A binder for this site on the DUF4176 domain-containing protein from Clostridium has to suit several kinds of chemistry at once. Strands and loops present backbone groups that need hydrogen-bond partners once water is displaced, while a helix mixes aromatic and aliphatic side chains with charged ones. An 84-residue minibinder was varied against this surface, and each variant was made from and compared with the best design so far, termed the baseline. All structures and binding outcomes described here came from computation rather than experiment.

Target sequence: MEDKLLPLGSVVDLIGTKEKIVIIGRGPIEKIDNIEQFFDYVGCLYPQGVNPNQQIVFNKEDINTVIFKGYSDAEEDRLNELYLEWIATLKIPKGSIHYNKASSY

Starting binder sequence: SAHIVKNTPEARDSMRRMQLTWSLLVLISKSEDDALARRQARALGANDFDELRAMVDGASGVMSEETRRRAREAIAAMRELPAR

Computed backbone of the complex, before any changes:
């Protein structure tokens, strides 16, 4: 119903892969094929952790299973409200990497 | 479909801007007297404040006018805090 972001620290797997991903950031804007696109999340592989050369950006629609939902409290709820207002005026297109998988993860 | 981000200058800038966006949202969500918001603001350098202001000034179409106003006020207030 409401389009809340998962909290930082949530663990998911993505459609088409068995690998677990830890969410470490939200709302990146990446330039792909010379086009700025925003994504819902950036994550790293569990259990390897943060690797600057191997950060994974993806959207909620790419998630197969939410394995663990991270920490959340009233402050998280308020920040989500503000974030949704921020995104609602965004002119940058949502990122979509047409299933070329490719992402070896 | 996931996308792998390599450690390029562009990727580092993207991640830093993402973090600054959430830092700005925290500043907006807290009163000026909130100790956590003040600690976060003190952890920012002058360059970070300049970049936050530039993001707000360049965000016409990304951010509502009310949000831009609140953001500018929050940035200005935090920048003026004594460094004591």
């Amino acid at each position: 119903m409401e389009d809340k972001l998962l909290p930082l620290g949530s663990v998911v797997d993505l459609i088409g892969t068995k690998e677990k991903i830890v969410i470490i950031g939200r709302g990146p804007i990446e330039k792909i094929d010379n086009i700025e696109q925003f994504f819902d999340y950036v994550g790293c592989l569990y259990p390897q952790g943060v690797n600057p050369n191997q950060q994974i950006v993806f959207n909620k629609e790419d998630i197969n299973t939410v394995i663990f939902k991270g920490y959340s409290d009233a402050e998280e709820d308020r920040l989500n409200e503000l974030y949704l207002e921020w995104i609602a005026t965004l002119k940058i297109p949502k990122g979509s990497i047409h299933y070329n998988k490719a992402s070896s993860y | 479909s996931a996308h792998i981000v390599k450690n390029t200058p562009e990727a580092r800038d993207s991640m830093r801007r993402m973090q600054l966006t959430w830092s700005l949202l925290v500043l907006i969500s807290k009163s000026e007297d909130d100790a956590l918001a003040r600690r976060q603001a003190r952890a920012l350098g002058a360059n970070d404040f300049d970049e936050l202001r530039a993001m707000v000034d360049g965000a016409s179409g990304v951010m509502s006018e009310e949000t831009r106003r609140r953001a500018r006020e929050a940035i200005a207030a935090m920048r003026e805090l004594p460094a004591r």

In the starting model, the binder's N-terminal segment paired backbone to backbone with target Q55 and V57. Binder helix 1 ran from the region around target R26 to the helix bearing target L79, L82, Y83 and W86.

## Variant 1: L25H, V26M

Swapped into the baseline, L25H and V26M impaired predicted binding and were not kept. In helix 1, binder L25 had rested against target L82 and Y83, and binder V26 against target L79. The variant could not be placed reliably. A polar histidine may have suited this hydrophobic patch poorly, but its effect was not separated from that of the methionine.

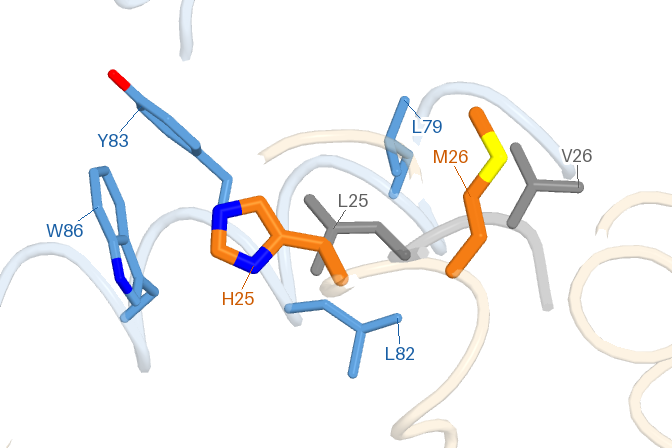
L25H and V26M near target L79, L82, Y83 and W86, with old side chains in gray, new ones in orange and target residues in blue. Each close-up shows one of several predicted models, with close polar atoms joined by dashes; only those that persist from model to model count as bonds in the text.

## Variant 2: K6E, A43S

With K6E and A43S, predicted binding held about steady, and the baseline was retained. Binder K6 had only grazed target P52 and N53, and the glutamate made no lasting contact, nor did either residue at position 43 in helix 2. Binder N7 lost its backbone hydrogen bonds to target P52 and N53 at no evident net cost.

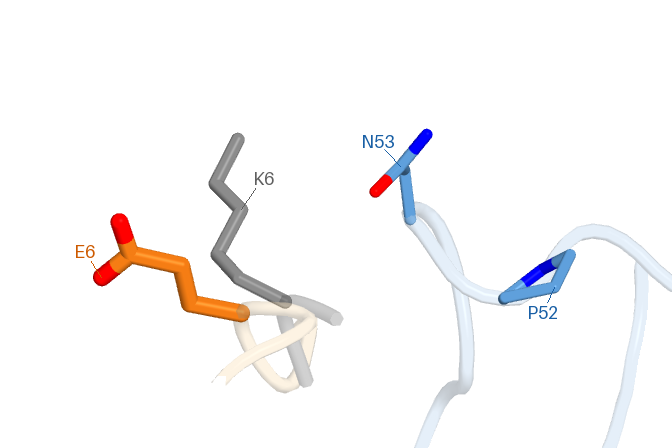
K6E beside target P52 and N53.

## Variant 3: S1L, A2I, I4V

According to the prediction, the S1L, A2I and I4V variant bound much like the baseline, which stayed in place. Binder position 1 lost a backbone hydrogen bond to target D62 and contact with target I97, while the larger I2 settled against target T17 and I56. Binder V4 still met target Q54. Losses and gains may have cancelled.

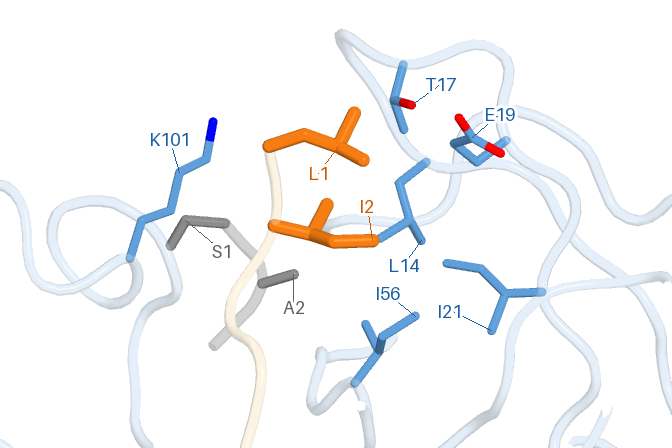
S1L and A2I near target T17 and I56, with the old binder laid onto the new pose.

## Variant 4: K6Q, R17G, M63T

Introducing K6Q, R17G and M63T greatly impaired predicted binding, and the variant was discarded. Binder K6 and R17 had been marginal to the interface, whereas loop residue M63 had lain against target W86 and made a backbone hydrogen bond to target T89. No dependable pose emerged. Loss of methionine packing or destabilization of helix 1 by glycine could have contributed.

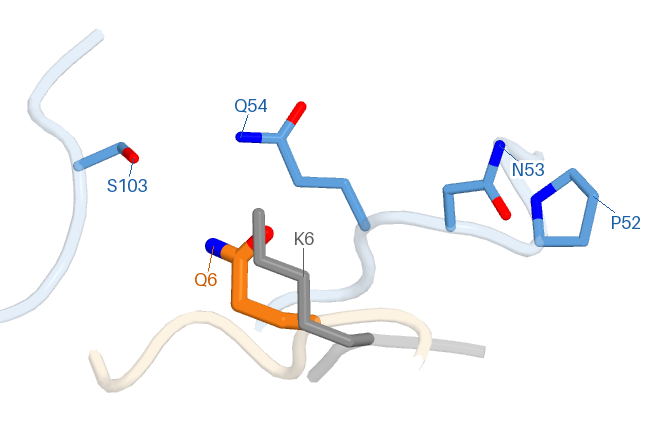
K6Q with target P52, N53, Q54 and S103.

## Variant 5: I4H, V62M

With I4H and V62M, modelled binding was essentially unchanged, and neither change was adopted. Binder position 4 switched from target Q54 to I56. Binder M62 lay against target T89, without the valine's backbone hydrogen bond to that residue or its contact with target L90. Binder H3 lost target I97, and binder N7 again lost its backbone hydrogen bonds, suggesting some tolerance in these loop contacts.

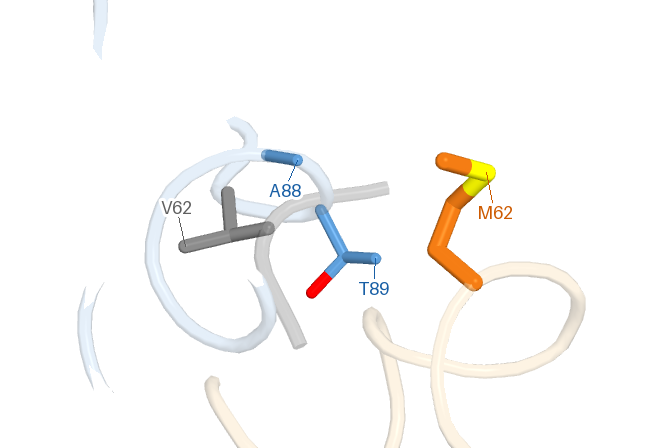
V62M near target A88 and T89, with the old binder superimposed on the new pose.

## Variant 6: H3V, S14K

The H3V and S14K variant was predicted to bind worse than the baseline and was dropped. Binder H3 had contacted target I32, V57 and I97, and binder S14 had hydrogen-bonded to target E30 and the backbone of target I29. The new placement was uncertain. Valine may have covered the hydrophobic patch less well, or lysine may have fitted poorly in place of the small serine.

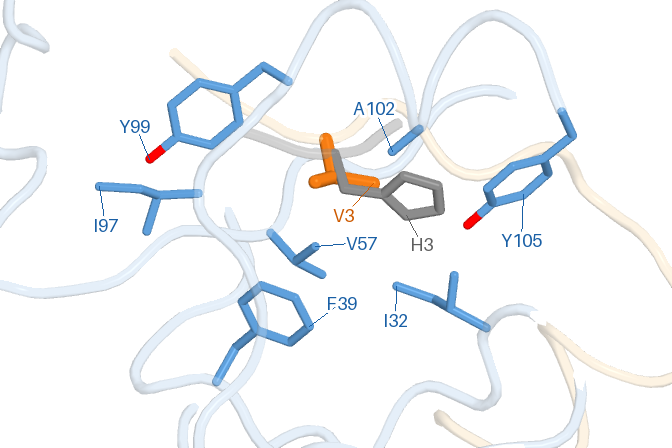
H3V among target I32, F39, V57 and I97.

## Variant 7: K6M, M18A

Placed in the baseline, K6M and M18A impaired computed binding and were rejected. In helix 1, binder M18 had spanned target G25, R26, G27, P28 and V42, and alanine no longer reached G27 or V42. The pose shifted, with binder M6 now meeting target E30, I32, Q55 and V57 while binder H3 lost target I32 and V57. New contacts from binder S14 and M15 apparently did not make up for the shortened side chain and rearranged N-terminal segment.

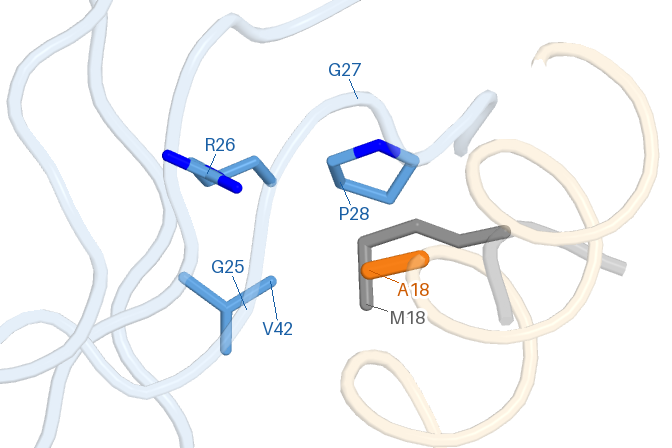
M18A against target G25, R26, G27, P28 and V42.

## Variant 8: W22R, L25F, G61S

With W22R, L25F and G61S, predicted binding weakened sharply, and the baseline stood. Binder W22 had nestled against target L5, R26 and Y83 and hydrogen-bonded to the R26 backbone. Binder L25 had met target L82 and Y83, whereas binder G61 was peripheral. Arginine would replace an aromatic ring with positive charge beside target R26, a plausible penalty, although no reliable pose was available to support this.

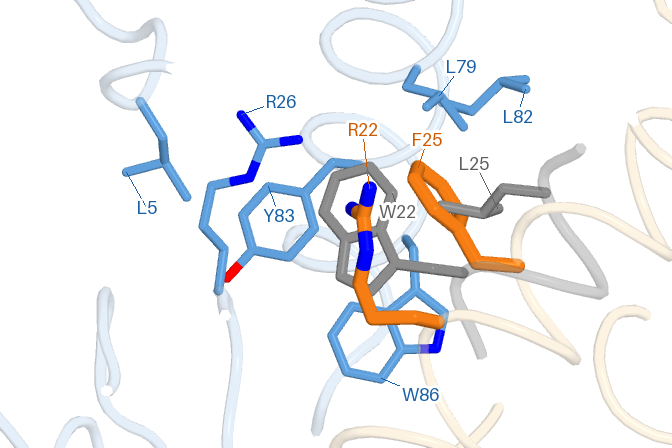
W22R and L25F with target L5, R26, L82 and Y83.

## Variant 9: M18R, K30M

According to the prediction, the M18R and K30M variant bound far worse than the baseline, and it was set aside. Its position on the target was unresolved. Arginine brought charge to the site where binder M18 had covered target G25 to P28 and V42, and methionine could not retain the salt bridge from binder K30 to target E75. Either could have been costly.

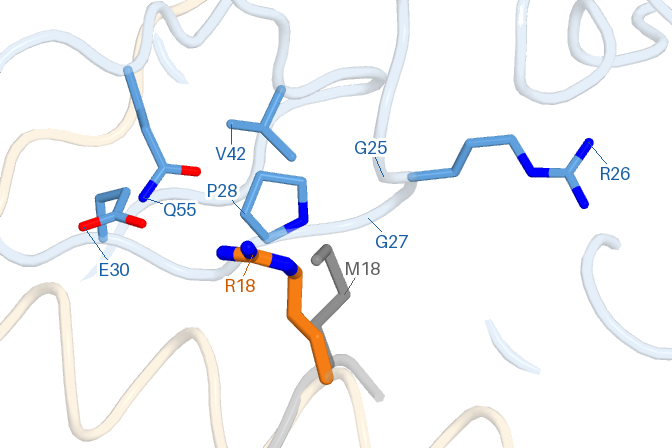
M18R near target G25 to P28 and V42, with the variant laid onto the earlier design's pose.

## Variant 10: I4D, R17H, L24A

Swapped into the baseline, I4D, R17H and L24A reduced predicted binding and were not carried forward. Binder position 4 lost its packing against target Q54, and in helix 1 the short A24 no longer reached target W86. Binder H17 made no persistent contact. Reduced nonpolar packing was a plausible cause, since the accompanying losses at binder H3 and N7 had been tolerated in variant 5.

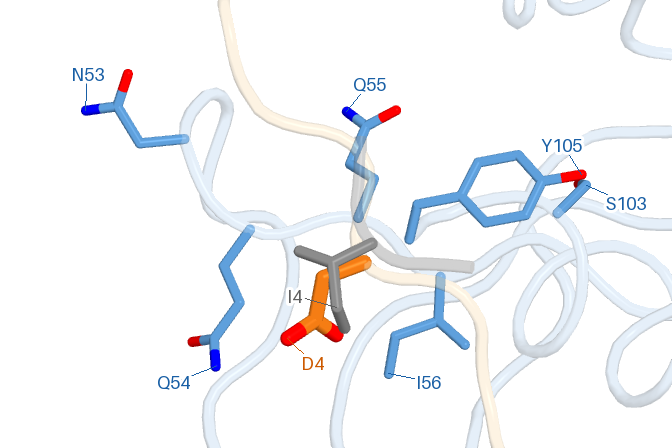
I4D beside target N53, Q54, Q55 and I56.

## Variant 11: H3Y, S29N

With H3Y and S29N, predicted binding improved, and this variant became the baseline. Binder Y3 kept the contacts with target I32 and V57, including the backbone pairing, and met target N100 in place of I97. In helix 1, binder S29 had only skimmed the surface, whereas the longer asparagine hydrogen-bonded to target R78 and lay against target L79 and L82. The larger ring, the amide's reach or both may have helped.

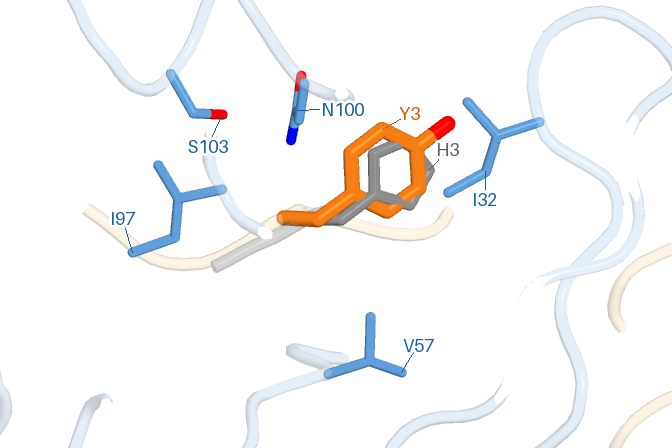
H3Y with target I32, V57, I97 and N100.

## Variant 12: S1G, K6S, L24I

The S1G, K6S and L24I variant was computed to bind worse than the new baseline and was not kept. Binder positions 1 and 6 made only glancing contacts before and after. Binder I24 lost the leucine's contact with target W86, as alanine had in variant 10, suggesting that leucine's shape mattered in this pose. Binder A2, V5 and N29 also lost packing against target I56, Q55 and L82, respectively.

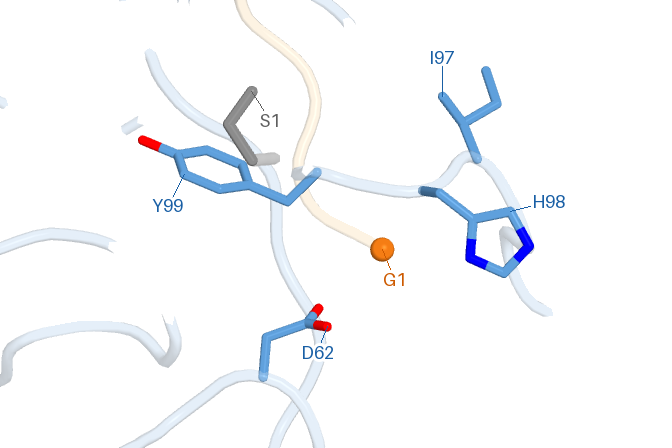
S1G near target D62 and I97, with the old binder overlaid on the new pose.

## Variant 13: K6E, N29S, Q40M

Introduced together, K6E, N29S and Q40M greatly boosted predicted binding and gave the next baseline, which retained H3Y. The pose shifted. The restored binder S29 lay against target R78 and hydrogen-bonded to it through the binder backbone, giving up the asparagine's contacts with target L79 and L82. In helix 2, binder R38 gained a salt bridge with target E81 and packing against target E85. Binder N7 traded its backbone hydrogen bonds for a side-chain bond to target N53.

Neither binder E6 nor M40 touched the target consistently, so their contacts did not explain the gain. Engagement of helix 2 was a plausible source, but no single change could be credited with it.

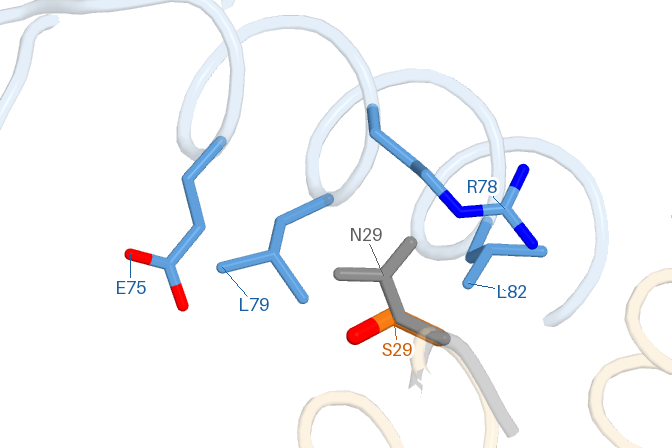
N29S with target E75, R78, L79 and L82.

## Variant 14: Y3F, V5I, T21V

With Y3F, V5I and T21V, predicted binding held about level, and the baseline was unchanged. Binder F3 exchanged target I97 for F39, Y99 and N100, and binder I5 added target I32, with both preserving their backbone pairing. Binder V21 met target W86 as threonine had. These conservative changes suggested that the hydroxyl groups at positions 3 and 21 were dispensable.

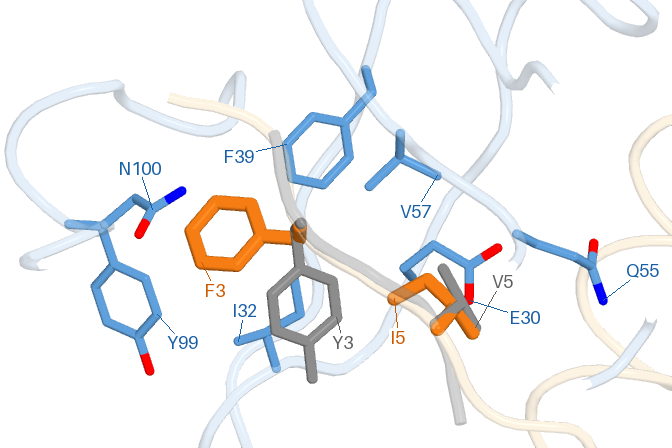
Y3F and V5I near target I32, F39, Q55 and V57.

## Variant 15: R42K, L44V, G45R

According to the prediction, the R42K, L44V and G45R variant bound far worse than the baseline, and it was discarded. In helix 2, binder K42 kept the salt bridge with target E85 but lost the arginine's packing and backbone hydrogen bond with target T89. Binder V44 still met target W86, and binder R45 lay against target W86 and L90, which glycine had only brushed. Binder L25 and A41 both lost target L82, so the added bulk may have disturbed the seating of the helices.

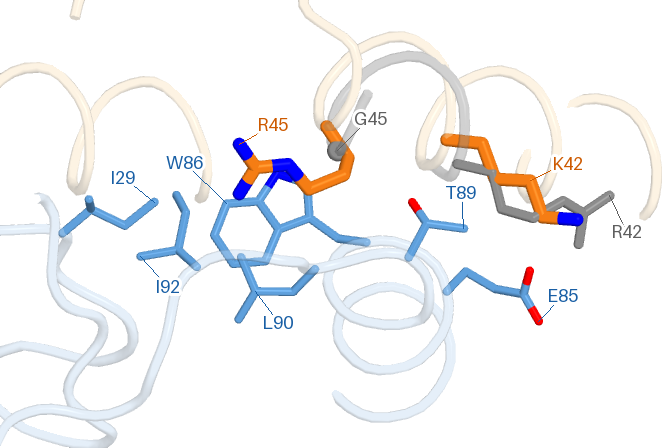
G45R and R42K with target E85, W86, T89 and L90.

## Variant 16: Y3R, S14Q, T21I

Swapped into the baseline, Y3R, S14Q and T21I did not appreciably alter predicted binding and were not adopted. Binder R3 retained the backbone pairing and contact with target I32 and V57, presumably using its aliphatic stem. Binder Q14 lost the serine's hydrogen bond to target I29 but rested against that residue and bonded to target E36. Binder I21 remained on target W86.

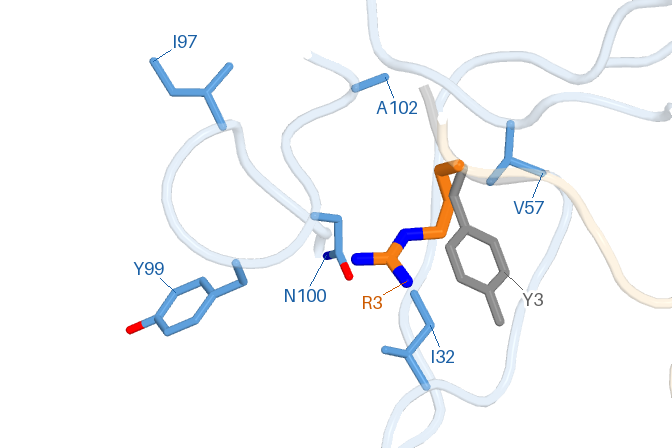
Y3R among target I32, V57, I97 and Y99.

## Variant 17: I4L, V5I, S14G

With I4L, V5I and S14G, computed binding stayed about the same, and the baseline was retained. Binder L4 still met target Q54, and binder I5 reproduced the valine's contacts with target E30, Q55 and V57. Glycine at binder position 14 removed the hydrogen bond to the backbone of target I29, again suggesting that this bond was not essential.

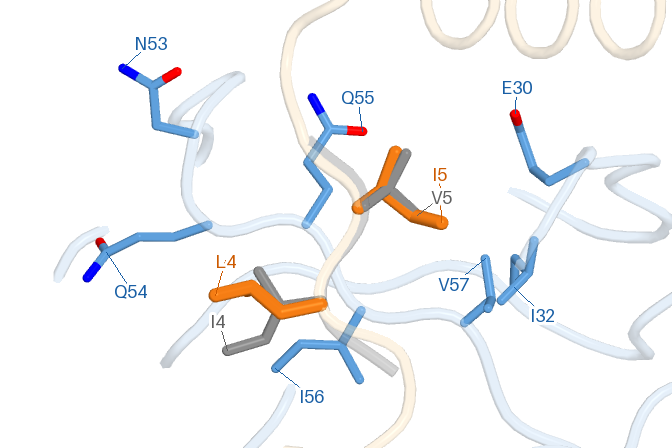
V5I and I4L beside target E30, Q54, Q55 and V57.

## Variant 18: W22L, L25F

The W22L and L25F variant was predicted to bind far worse than the baseline and was rejected. Binder L22 only grazed target R26 and L79, having lost the tryptophan's packing and hydrogen bond. Binder F25 spread across target L79, L82, Y83 and W86, while binder V26 lost target L79. Removal of the indole was a likely cause, but L25F also accompanied the loss of W22 in variant 8, so a penalty from phenylalanine could not be excluded.

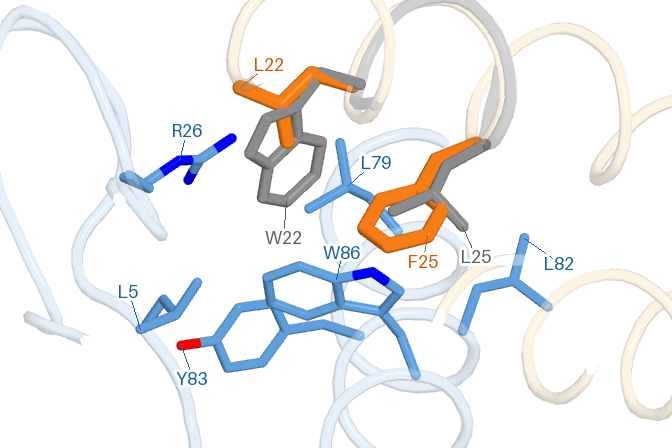
L25F and W22L with target L5, R26, L79, L82, Y83 and W86.

## Final design and target preferences

Variant 13 was the best design overall. It differed from the start by H3Y, K6E and Q40M, had a confidently modelled interface and was predicted to bind far better.

Final binder sequence: SAYIVENTPEARDSMRRMQLTWSLLVLISKSEDDALARRMARALGANDFDELRAMVDGASGVMSEETRRRAREAIAAMRELPAR

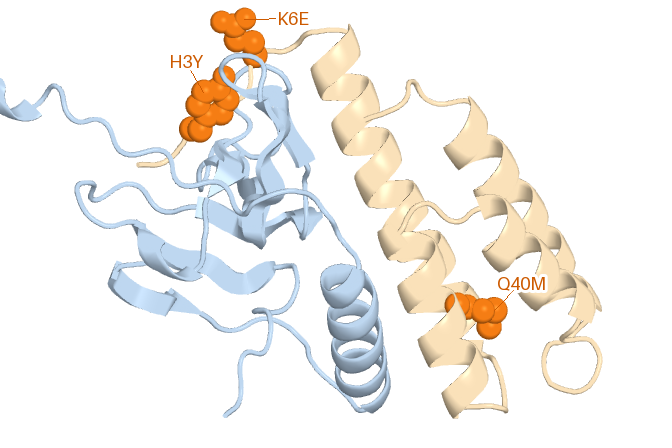
The final complex, with the target in pale blue, the binder in pale orange and side chains that differ from the start as orange spheres.

The predictions favored a hydrophobic face on binder helix 1. There, M18 covered target G25 to P28 and V42, W22 combined aromatic packing with a hydrogen bond to the target R26 backbone, and aliphatic L25 and V26 covered target L79, L82 and Y83. The binder's N-terminal segment paired with the target strand through positions 3 and 5. Tyrosine, phenylalanine or arginine served at position 3, and valine or isoleucine at position 5.

The favored pose also used binder helix 2 to complement the charges on the target helix. Binder D34 paired with target R78, binder R38 with target E81 and E85, and binder R42 with target E85, while binder A41 and L44 supplied nonpolar contact with target L82 and W86.

Because changes were always made in groups, preferences at single positions remained inferences. Within that limit, the predictions tolerated several side chains at binder positions 4, 14 and 21. They argued against shortening or charging M18, replacing W22, placing histidine or phenylalanine at position 25, and disturbing positions 42 to 45, particularly by putting a bulky residue in place of G45.